# Design review: a minibinder for an FeS cluster biogenesis protein

The starting design is a 92-residue minibinder that lays its first strand alongside a strand of its target, an FeS cluster biogenesis domain-containing protein from the Terrabacteria group. Every structure and every effect on binding described here is computed, not measured.

Target sequence: MIWGVKLITITETAAGKLKGILDEEGQPEAALRVIVVPSGQGAQYMLALEDAPKSDDLVLSENGVRVVVDTDSLPLLDGAEIDYADSLDRSGFVISNPNIAPTGGGCACGGNCGCGAAH

Starting design: SNLRRMFELLTPSGRFIWLVEVVLKSGITFMRNVEAKSFDEGVRLMERWFDELIAEAKSESERREIEEAKRVFLEYAELMRKVAEELLARRQ

Modelled complex:
Amino acid sequence: MIWGVKLITITETAAGKLKGILDEEGQPEAALRVIVVPSGQGAQYMLALEDAPKSDDLVLSENGVRVVVDTDSLPLLDGAEIDYADSLDRSGFVISNPNIAPTGGGCACGGNCGCGAAH
Amino acid sequence: SNLRRMFELLTPSGRFIWLVEVVLKSGITFMRNVEAKSFDEGVRLMERWFDELIAEAKSESERREIEEAKRVFLEYAELMRKVAEELLARRQ
């Protein structure tokens, strides 16, 4: 029985691009590690293609690519998706992540509240 | 900031593939993908790209927006340097 945990996914397009890179590198067995680097404005991502996961890594298989996430990063990556945008003069990997809220430099407000006291 | 997106991919051979996207308030978008043999080379290539955008800016407002994006990029790059060094150190 699968628990209701959302996990990181890779689109078919992105997986194909990664497999292409792995073929060029002669490392078809390498896995994709996803690393989240938090910052004051949100988060940035580093992707690394590497040979072996660590013993405490979560290993997933998606569209023929193994994805590796360390346990500390899981809460930030739940539901995230790795895609590849390929448009005229604009190509590259794109990560969408519902867990990384827009931070705009202001306070978070639930609905119609203002930040700070309304006195 | 105007730096809408930044991330990089470290390949098994140790190459860095970078993507940076800058979006101005006007909606004009700049995107650059580069490949470098080291982290520092990738940063220098992106710095050159930012300097070119700054030199070609059509207004003082656009120039300031691009300069801010460059500054944020360099801050993020410094954070990612340690991650990149750790990943490379693990490879045998």
């Amino acid at each position: 029985m699968i628990w209701g945990v959302k996990l990181i996914t890779i689109t078919e397009t992105a997986a194909g691009k990664l497999k292409g890179i792995l073929d060029e590198e002669g490392q078809p067995e390498a896995a994709l590690r996803v690393i989240v680097v938090p910052s004051g404005q949100g988060a940035q991502y580093m992707l690394a293609l590497e040979d072996a996961p660590k013993s405490d890594d979560l290993v997933l298989s998606e569209n023929g690519v193994r994805v590796v996430v360390d346990t500390d990063s899981l809460p930030l990556l739940d539901g995230a998706e790795i895609d590849y945008a390929d448009s005229l003069d604009r190509s590259g990997f794109v990560i969408s992540n519902p867990n990384i809220a827009p931070t705009g430099g202001g306070c978070a407000c639930g609905g119609n509240c203002g930040c700070g006291a309304a006195h | 900031s105007n730096l809408r997106r930044m991330f990089e991919l470290l390949t098994p051979s140790g190459r860095f593939i970078w993507l940076v996207e800058v979006v101005l308030k006007s909606g004009i978008t700049f995107m650059r993908n580069v490949e470098a043999k080291s982290f520092d080379e990738g940063v220098r290539l992106m710095e050159r790209w930012f300097d070119e955008l700054i030199a070609e800016a059509k207004s003082e407002s656009e120039r300031r927006e691009i300069e801010e994006a460059k500054r944020v990029f360099l801050e993020y790059a410094e954070l990612m340097r340690k991650v990149a060094e750790e990943l490379l150190a693990r490879r045998q």

Binder E8 and L10 form backbone hydrogen bonds with target Y45, L47 and L49, while binder F7 and L9 rest against target L47, L49 and F93. Around the following turn, binder T11, S13 and R15 engage target E25. The binder's second helix, from Y76 to L87, covers target I35, V37, Q44 and M46. Each mutant is compared with the working design, meaning the best version so far.

## 1. L79→F + R91→K

Both swaps fall in the binder's second helix, where L79 grazes target V37, P38 and S39, and R91 hydrogen-bonds to the backbone of target L49. The pair is predicted to be harmful and is dropped. No reliable bound arrangement emerges. A crowded ring or a lost arginine hydrogen bond could be responsible, but the two cannot be separated.

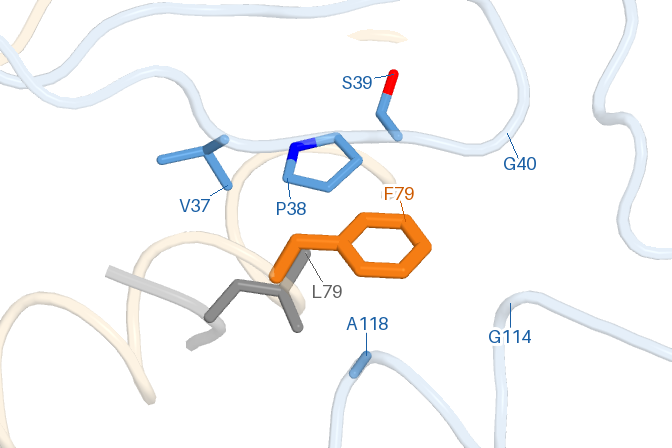
L79→F near target V37, P38 and S39, with the old side chain gray, the new one orange and target residues blue. The close-ups each come from a single predicted structure, whose polar contacts are dashed; the description keeps to bonds found in a majority of the models.

## 2. L10→V

Binder L10, in the first strand, pairs its backbone with target L47 and L49 and leans on target A48. Valine here is predicted to be harmful, so leucine stays. The mutant cannot be placed on the target with confidence. Since valine generally suits strands, the loss may reflect its shorter reach or different shape.

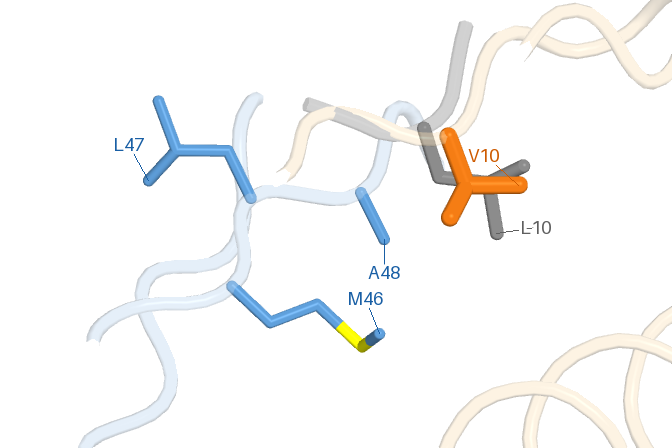
L10→V beside target M46, L47 and A48.

## 3. L10→E

The same leucine, over target A48, becomes glutamate. The swap is predicted to be very harmful, and the starting design stands. Again there is no dependable pose to inspect. A charge is probably costly on this nonpolar patch, which would explain why glutamate fares worse than valine.

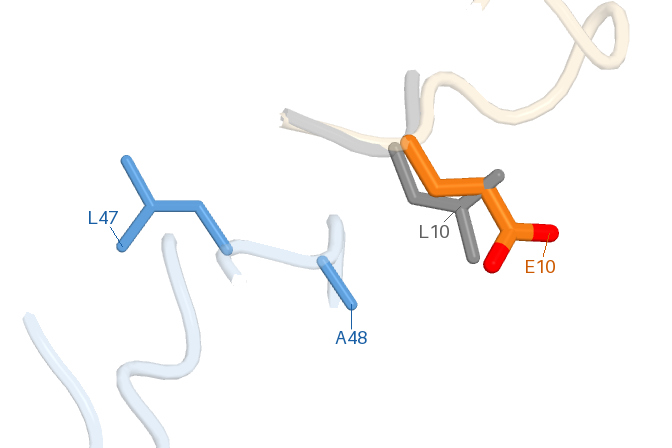
L10→E beside target L47 and A48.

## 4. E8→V

Binder E8 bonds through its backbone to target Y45 and L47 and lies against target M46. Valine is predicted to be very helpful, and this mutant becomes the working design.

V8 keeps the same partners. Elsewhere, binder M6, Y76 and L79 gain packing on target Q44, A43 and V37 respectively, while binder A84 and L87 leave target M46. The likely benefit is chemical fit: a nonpolar, strand-favoring side chain replaces a charge next to methionine.

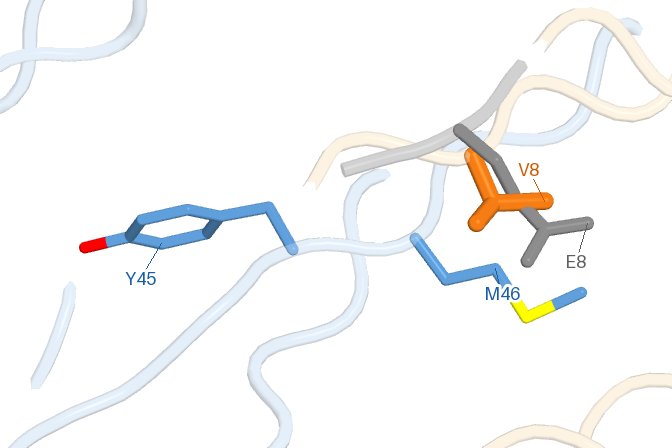
E8→V with target Y45 and M46.

## 5. L3→F + L19→Y

Binder L3, in the N-terminal loop, only brushes target Q44, and L19, in the second strand, sits on target G92. Together the swaps are predicted to be harmless, with no gain, and neither is kept.

F3 reaches target R90 and C109, and Y19 meets target F93. The binder shifts, however, and its V8 loses the backbone bond to target Y45. New aromatic packing may be offset by poorer strand pairing.

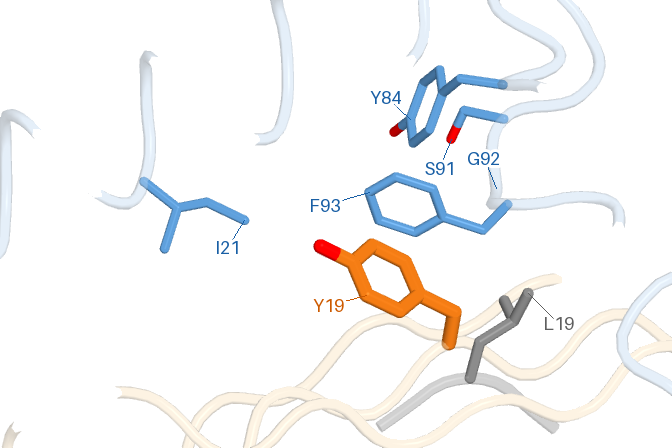
L19→Y among target I21, Y84, S91, G92 and F93.

## 6. F7→N

In the binder's first strand, F7 nestles against target L47, F93 and I95. Asparagine is predicted to be helpful and joins the working design.

N7 hydrogen-bonds to the backbone of target F93, and binder M6 gains a backbone bond with target Y45. The smaller side chain may let the strands close up while its amide finds a partner. Even hydrophobic target residues offer polar backbone groups.

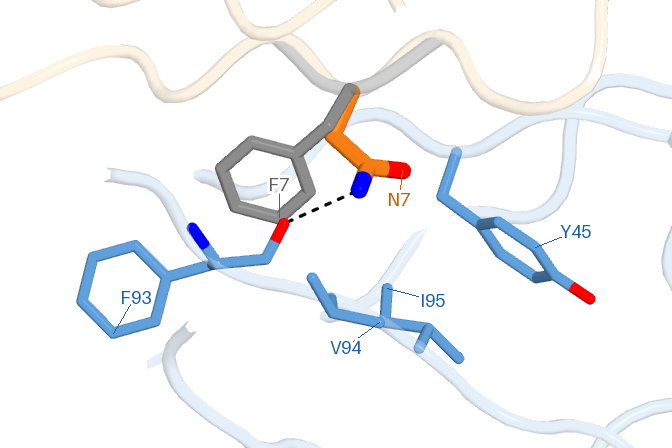
F7→N near target Y45, F93, V94 and I95, with the old binder laid onto the new pose.

## 7. S1→H + L19→R

Binder S1 lightly touches target G104 and G105, and L19 rests on target G92. The prediction is a harmless pair that changes little, so the working design stays. H1 skims target T103, while R19 keeps the G92 contact and bonds to the backbone of target R90. The added bond brings no evident net benefit, perhaps because fixing a flexible arginine has a cost.

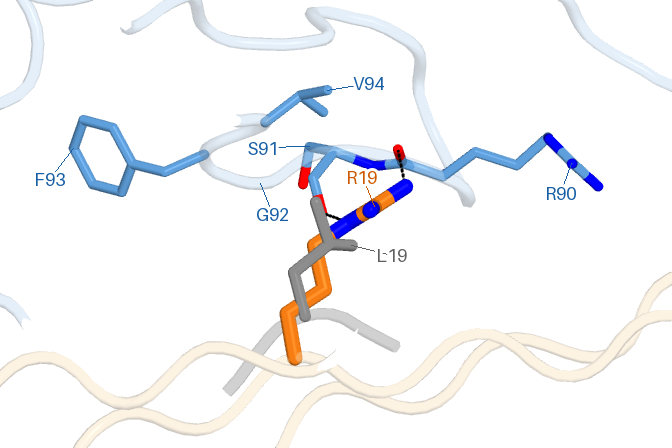
L19→R along target R90 through V94.

## 8. R5→N

Binder R5, early in the first strand, lies against target V94. Shortening it to asparagine is predicted to be harmless but no improvement, and arginine remains. N5 makes only glancing contact with target Q44, V94 and I95, suggesting that the arginine's packing contributes little.

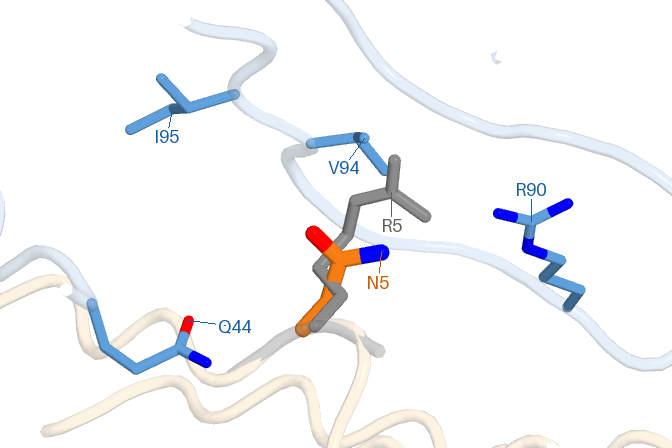
R5→N near target Q44, R90, V94 and I95.

## 9. M6→Q

Binder M6 packs against target Q44, and its backbone bonds to both Q44 and Y45. This mutant is predicted to be harmful and is set aside.

Q6 still holds target Q44 but loses the Y45 bond, and binder Y76 lets go of target A43. Methionine's nonpolar chain may help seat both strand and helix in a way that glutamine, similar in length but polar, does not.

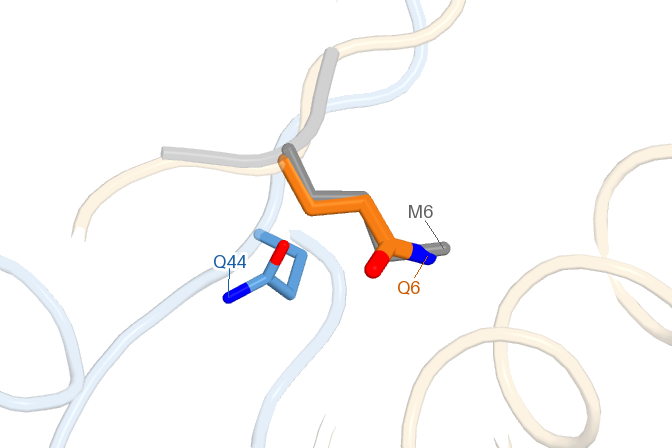
M6→Q beside target Q44.

## 10. S13→K + L19→T

Binder S13, in the turn, hydrogen-bonds to target E25 through backbone and side chain, while L19 lies on target G92. The combination is predicted to be helpful, and both swaps are carried forward.

K13 retains the backbone bond and packs along target E25. T19 stays on target G92 and adds a hydrogen bond to the F93 backbone, and binder N7 settles against target Y45, F93 and I95. A short hydroxyl-bearing side chain beside backbone and a positive charge near glutamate are both plausible gains, but neither is isolated.

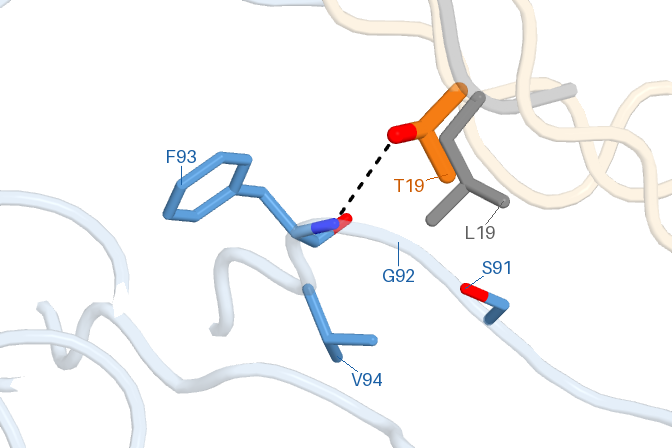
L19→T with target S91, G92, F93 and V94.

## 11. M31→W

In the binder's third strand, M31 covers target R90, S91 and G92. Tryptophan is predicted to be harmless, about level with the working design, and is not adopted. W31 extends to target A85 and V94 and bonds to the S91 backbone, while binder I17 and N33 lose packing on target I21 and G92 respectively. The larger ring may simply trade one contact for another.

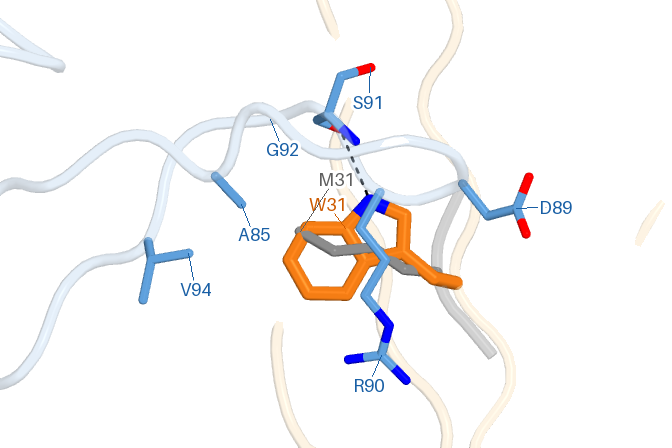
M31→W among target A85, D89, R90, S91, G92 and V94.

## 12. L9→V

Binder L9 contacts target L47, A48, L49 and F93 from the paired strand. Trimming it is predicted to be harmless, without advantage, so leucine stays. V9 loses target A48 but retains the three larger hydrophobic partners, which probably explains the tolerance. The same swap at neighboring binder position 10 is predicted to be harmful.

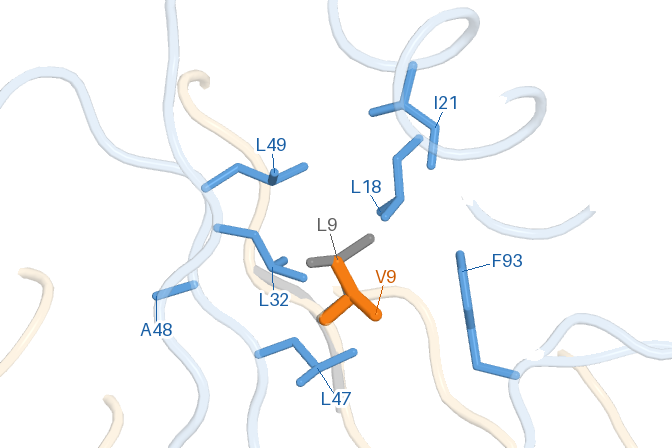
L9→V among target L18, I21, L32, L47, A48, L49 and F93.

## 13. N7→D

Binder N7 fits against target Y45, F93 and I95 and bonds to the F93 backbone. Aspartate is predicted to be very harmful and is rejected.

D7 keeps only target I95, and the binder loses backbone hydrogen bonds to target Y45 and T103. Aspartate has nearly asparagine's shape, but its charged side chain cannot donate a hydrogen bond. Since neutral phenylalanine is also accommodated here, the likely problem is an unpartnered charge in largely nonpolar surroundings.

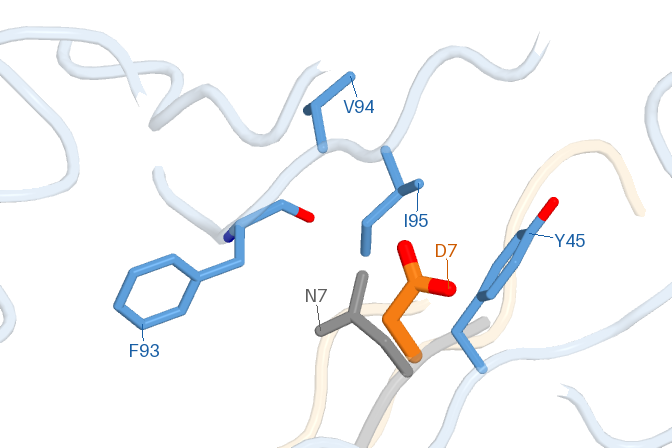
N7→D with target Y45, F93, V94 and I95.

## 14. R32→E

Binder R32, in the third strand, has no lasting contact with the target. Reversing its charge is predicted to be harmless and makes no real difference, so the swap is not kept. E32 has no steady partner either, as expected for a position outside the interface.

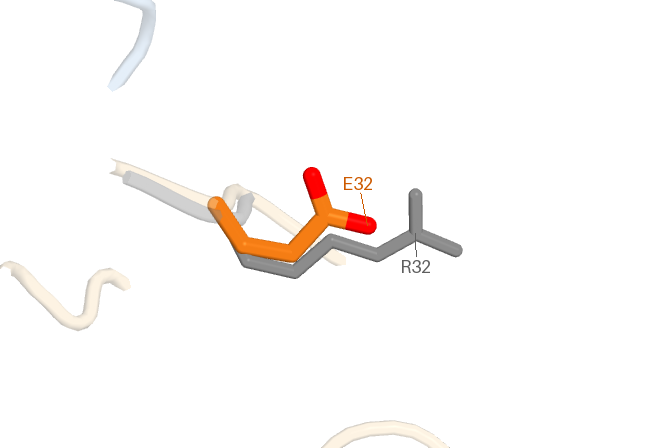
R32→E, with no target residue close enough to draw.

## 15. R4→I + K13→N

The backbone of binder R4 bonds to target T103. Binder K13 bonds through its backbone to target E25 and also packs against it. The pair is predicted to be harmless but no better, leaving the working design unchanged.

The backbone of I4 bonds to target Q44 instead, and the binder's N-terminus loses bonds to target T103 and G104. N13 preserves both kinds of contact with target E25, suggesting that a positive charge is not essential there.

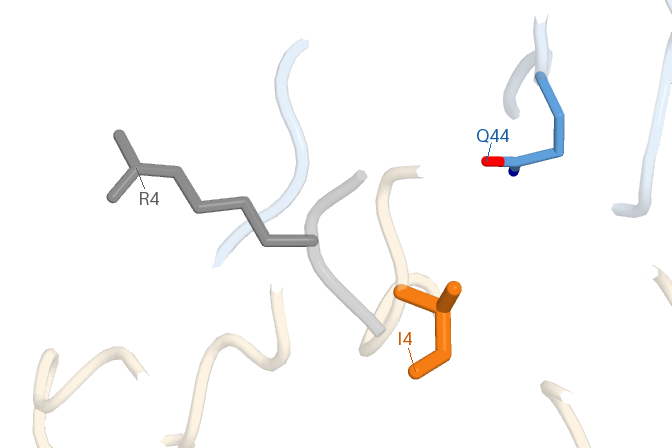
R4→I near target Q44, with the old binder laid onto the new pose.

## 16. Y76→F

From the second helix, binder Y76 presses on target V37, S39, A43 and Q44 and hydrogen-bonds to the A43 backbone. Removing its hydroxyl is predicted to be harmless, and with nothing gained, tyrosine stays. F76 loses the bond but keeps the packing and adds target Q41 and G42. The ring probably does most of the work.

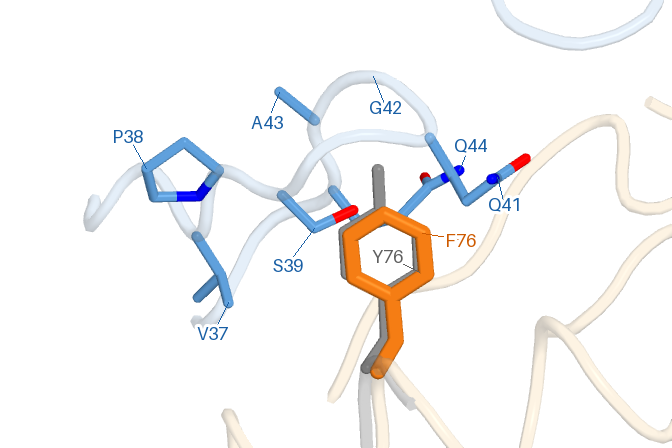
Y76→F against target V37, P38, S39 and Q41 through Q44.

## 17. M6→Q + T19→I

Binder M6 engages target Q44 and Y45, while T19 sits on target G92 and bonds to the F93 backbone. This mutant is predicted to be very harmful, and neither swap is retained.

Q6 is left with a side-chain hydrogen bond to target Q44. I19 still touches target G92 but has no hydroxyl for F93, and the binder's N-terminus also loses bonds. M6→Q alone is less damaging in mutant 9, so losing threonine may add to the cost, although the backgrounds differ.

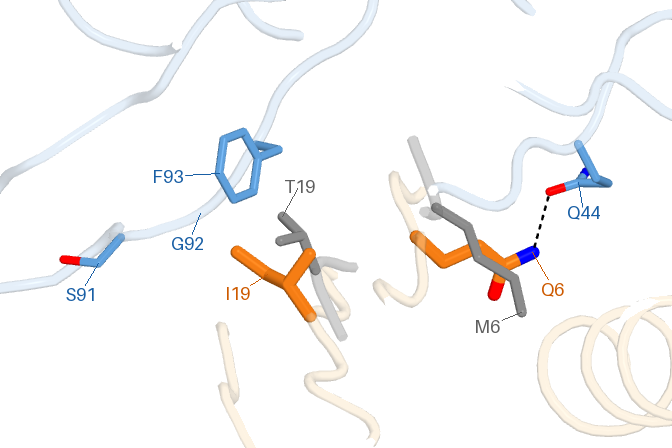
M6→Q + T19→I with target Q44, S91, G92 and F93.

## 18. L87→I

Binder L87, late in the second helix, rests on target I35 and A48. Isoleucine is predicted to be a harmless, even exchange and is not carried forward. I87 keeps both partners, although binder L10 loses its packing on target A48. Either nonpolar shape appears to serve.

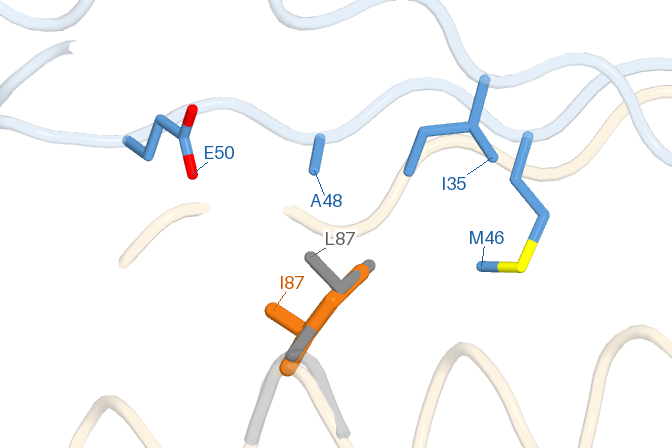
L87→I near target I35, M46, A48 and E50.

## The resulting design

The best design overall is mutant 10, which carries F7→N + E8→V + S13→K + L19→T. It is predicted to bind far better than the start, with a confidently modelled interface.

Final sequence: SNLRRMNVLLTPKGRFIWTVEVVLKSGITFMRNVEAKSFDEGVRLMERWFDELIAEAKSESERREIEEAKRVFLEYAELMRKVAEELLARRQ

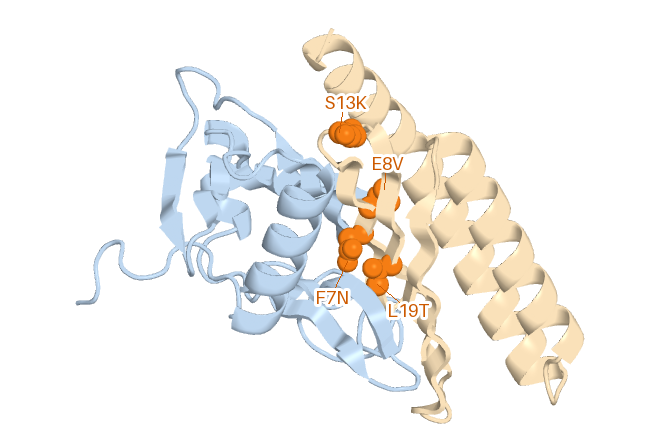
The whole final complex, with the target pale blue, the binder pale orange and the side chains that differ from the start as orange spheres.

## What this target wants

The predictions favor a binder strand whose positions 6, 8 and 10 pair with the backbone of target Y45, L47 and L49. Their side chains do best when nonpolar: methionine at 6 against target Q44, valine at 8 on target M46, and leucine at 10 over target A48. On the strand's other face, binder position 9 accepts leucine or valine, and position 7 prefers asparagine, a neutral hydrogen-bond donor for the backbone of target F93.

Around that core, the models favor threonine at binder 19, also bonded to target F93, together with lysine at 13 in a turn that holds target E25. The binder's helix supplies an aromatic ring at 76 and nonpolar side chains at 80, 83 and 87 to cover target I35, V37, M46 and A48, although 80 and 83 are untested. Binder positions 5 and 32 appear tolerant, and extra bulk at 31 brings no predicted gain.

The predictions argue against glutamine at binder 6, valine at 10 and the combination L79→F + R91→K. Above all, they favor keeping acidic side chains out of binder positions 7, 8 and 10.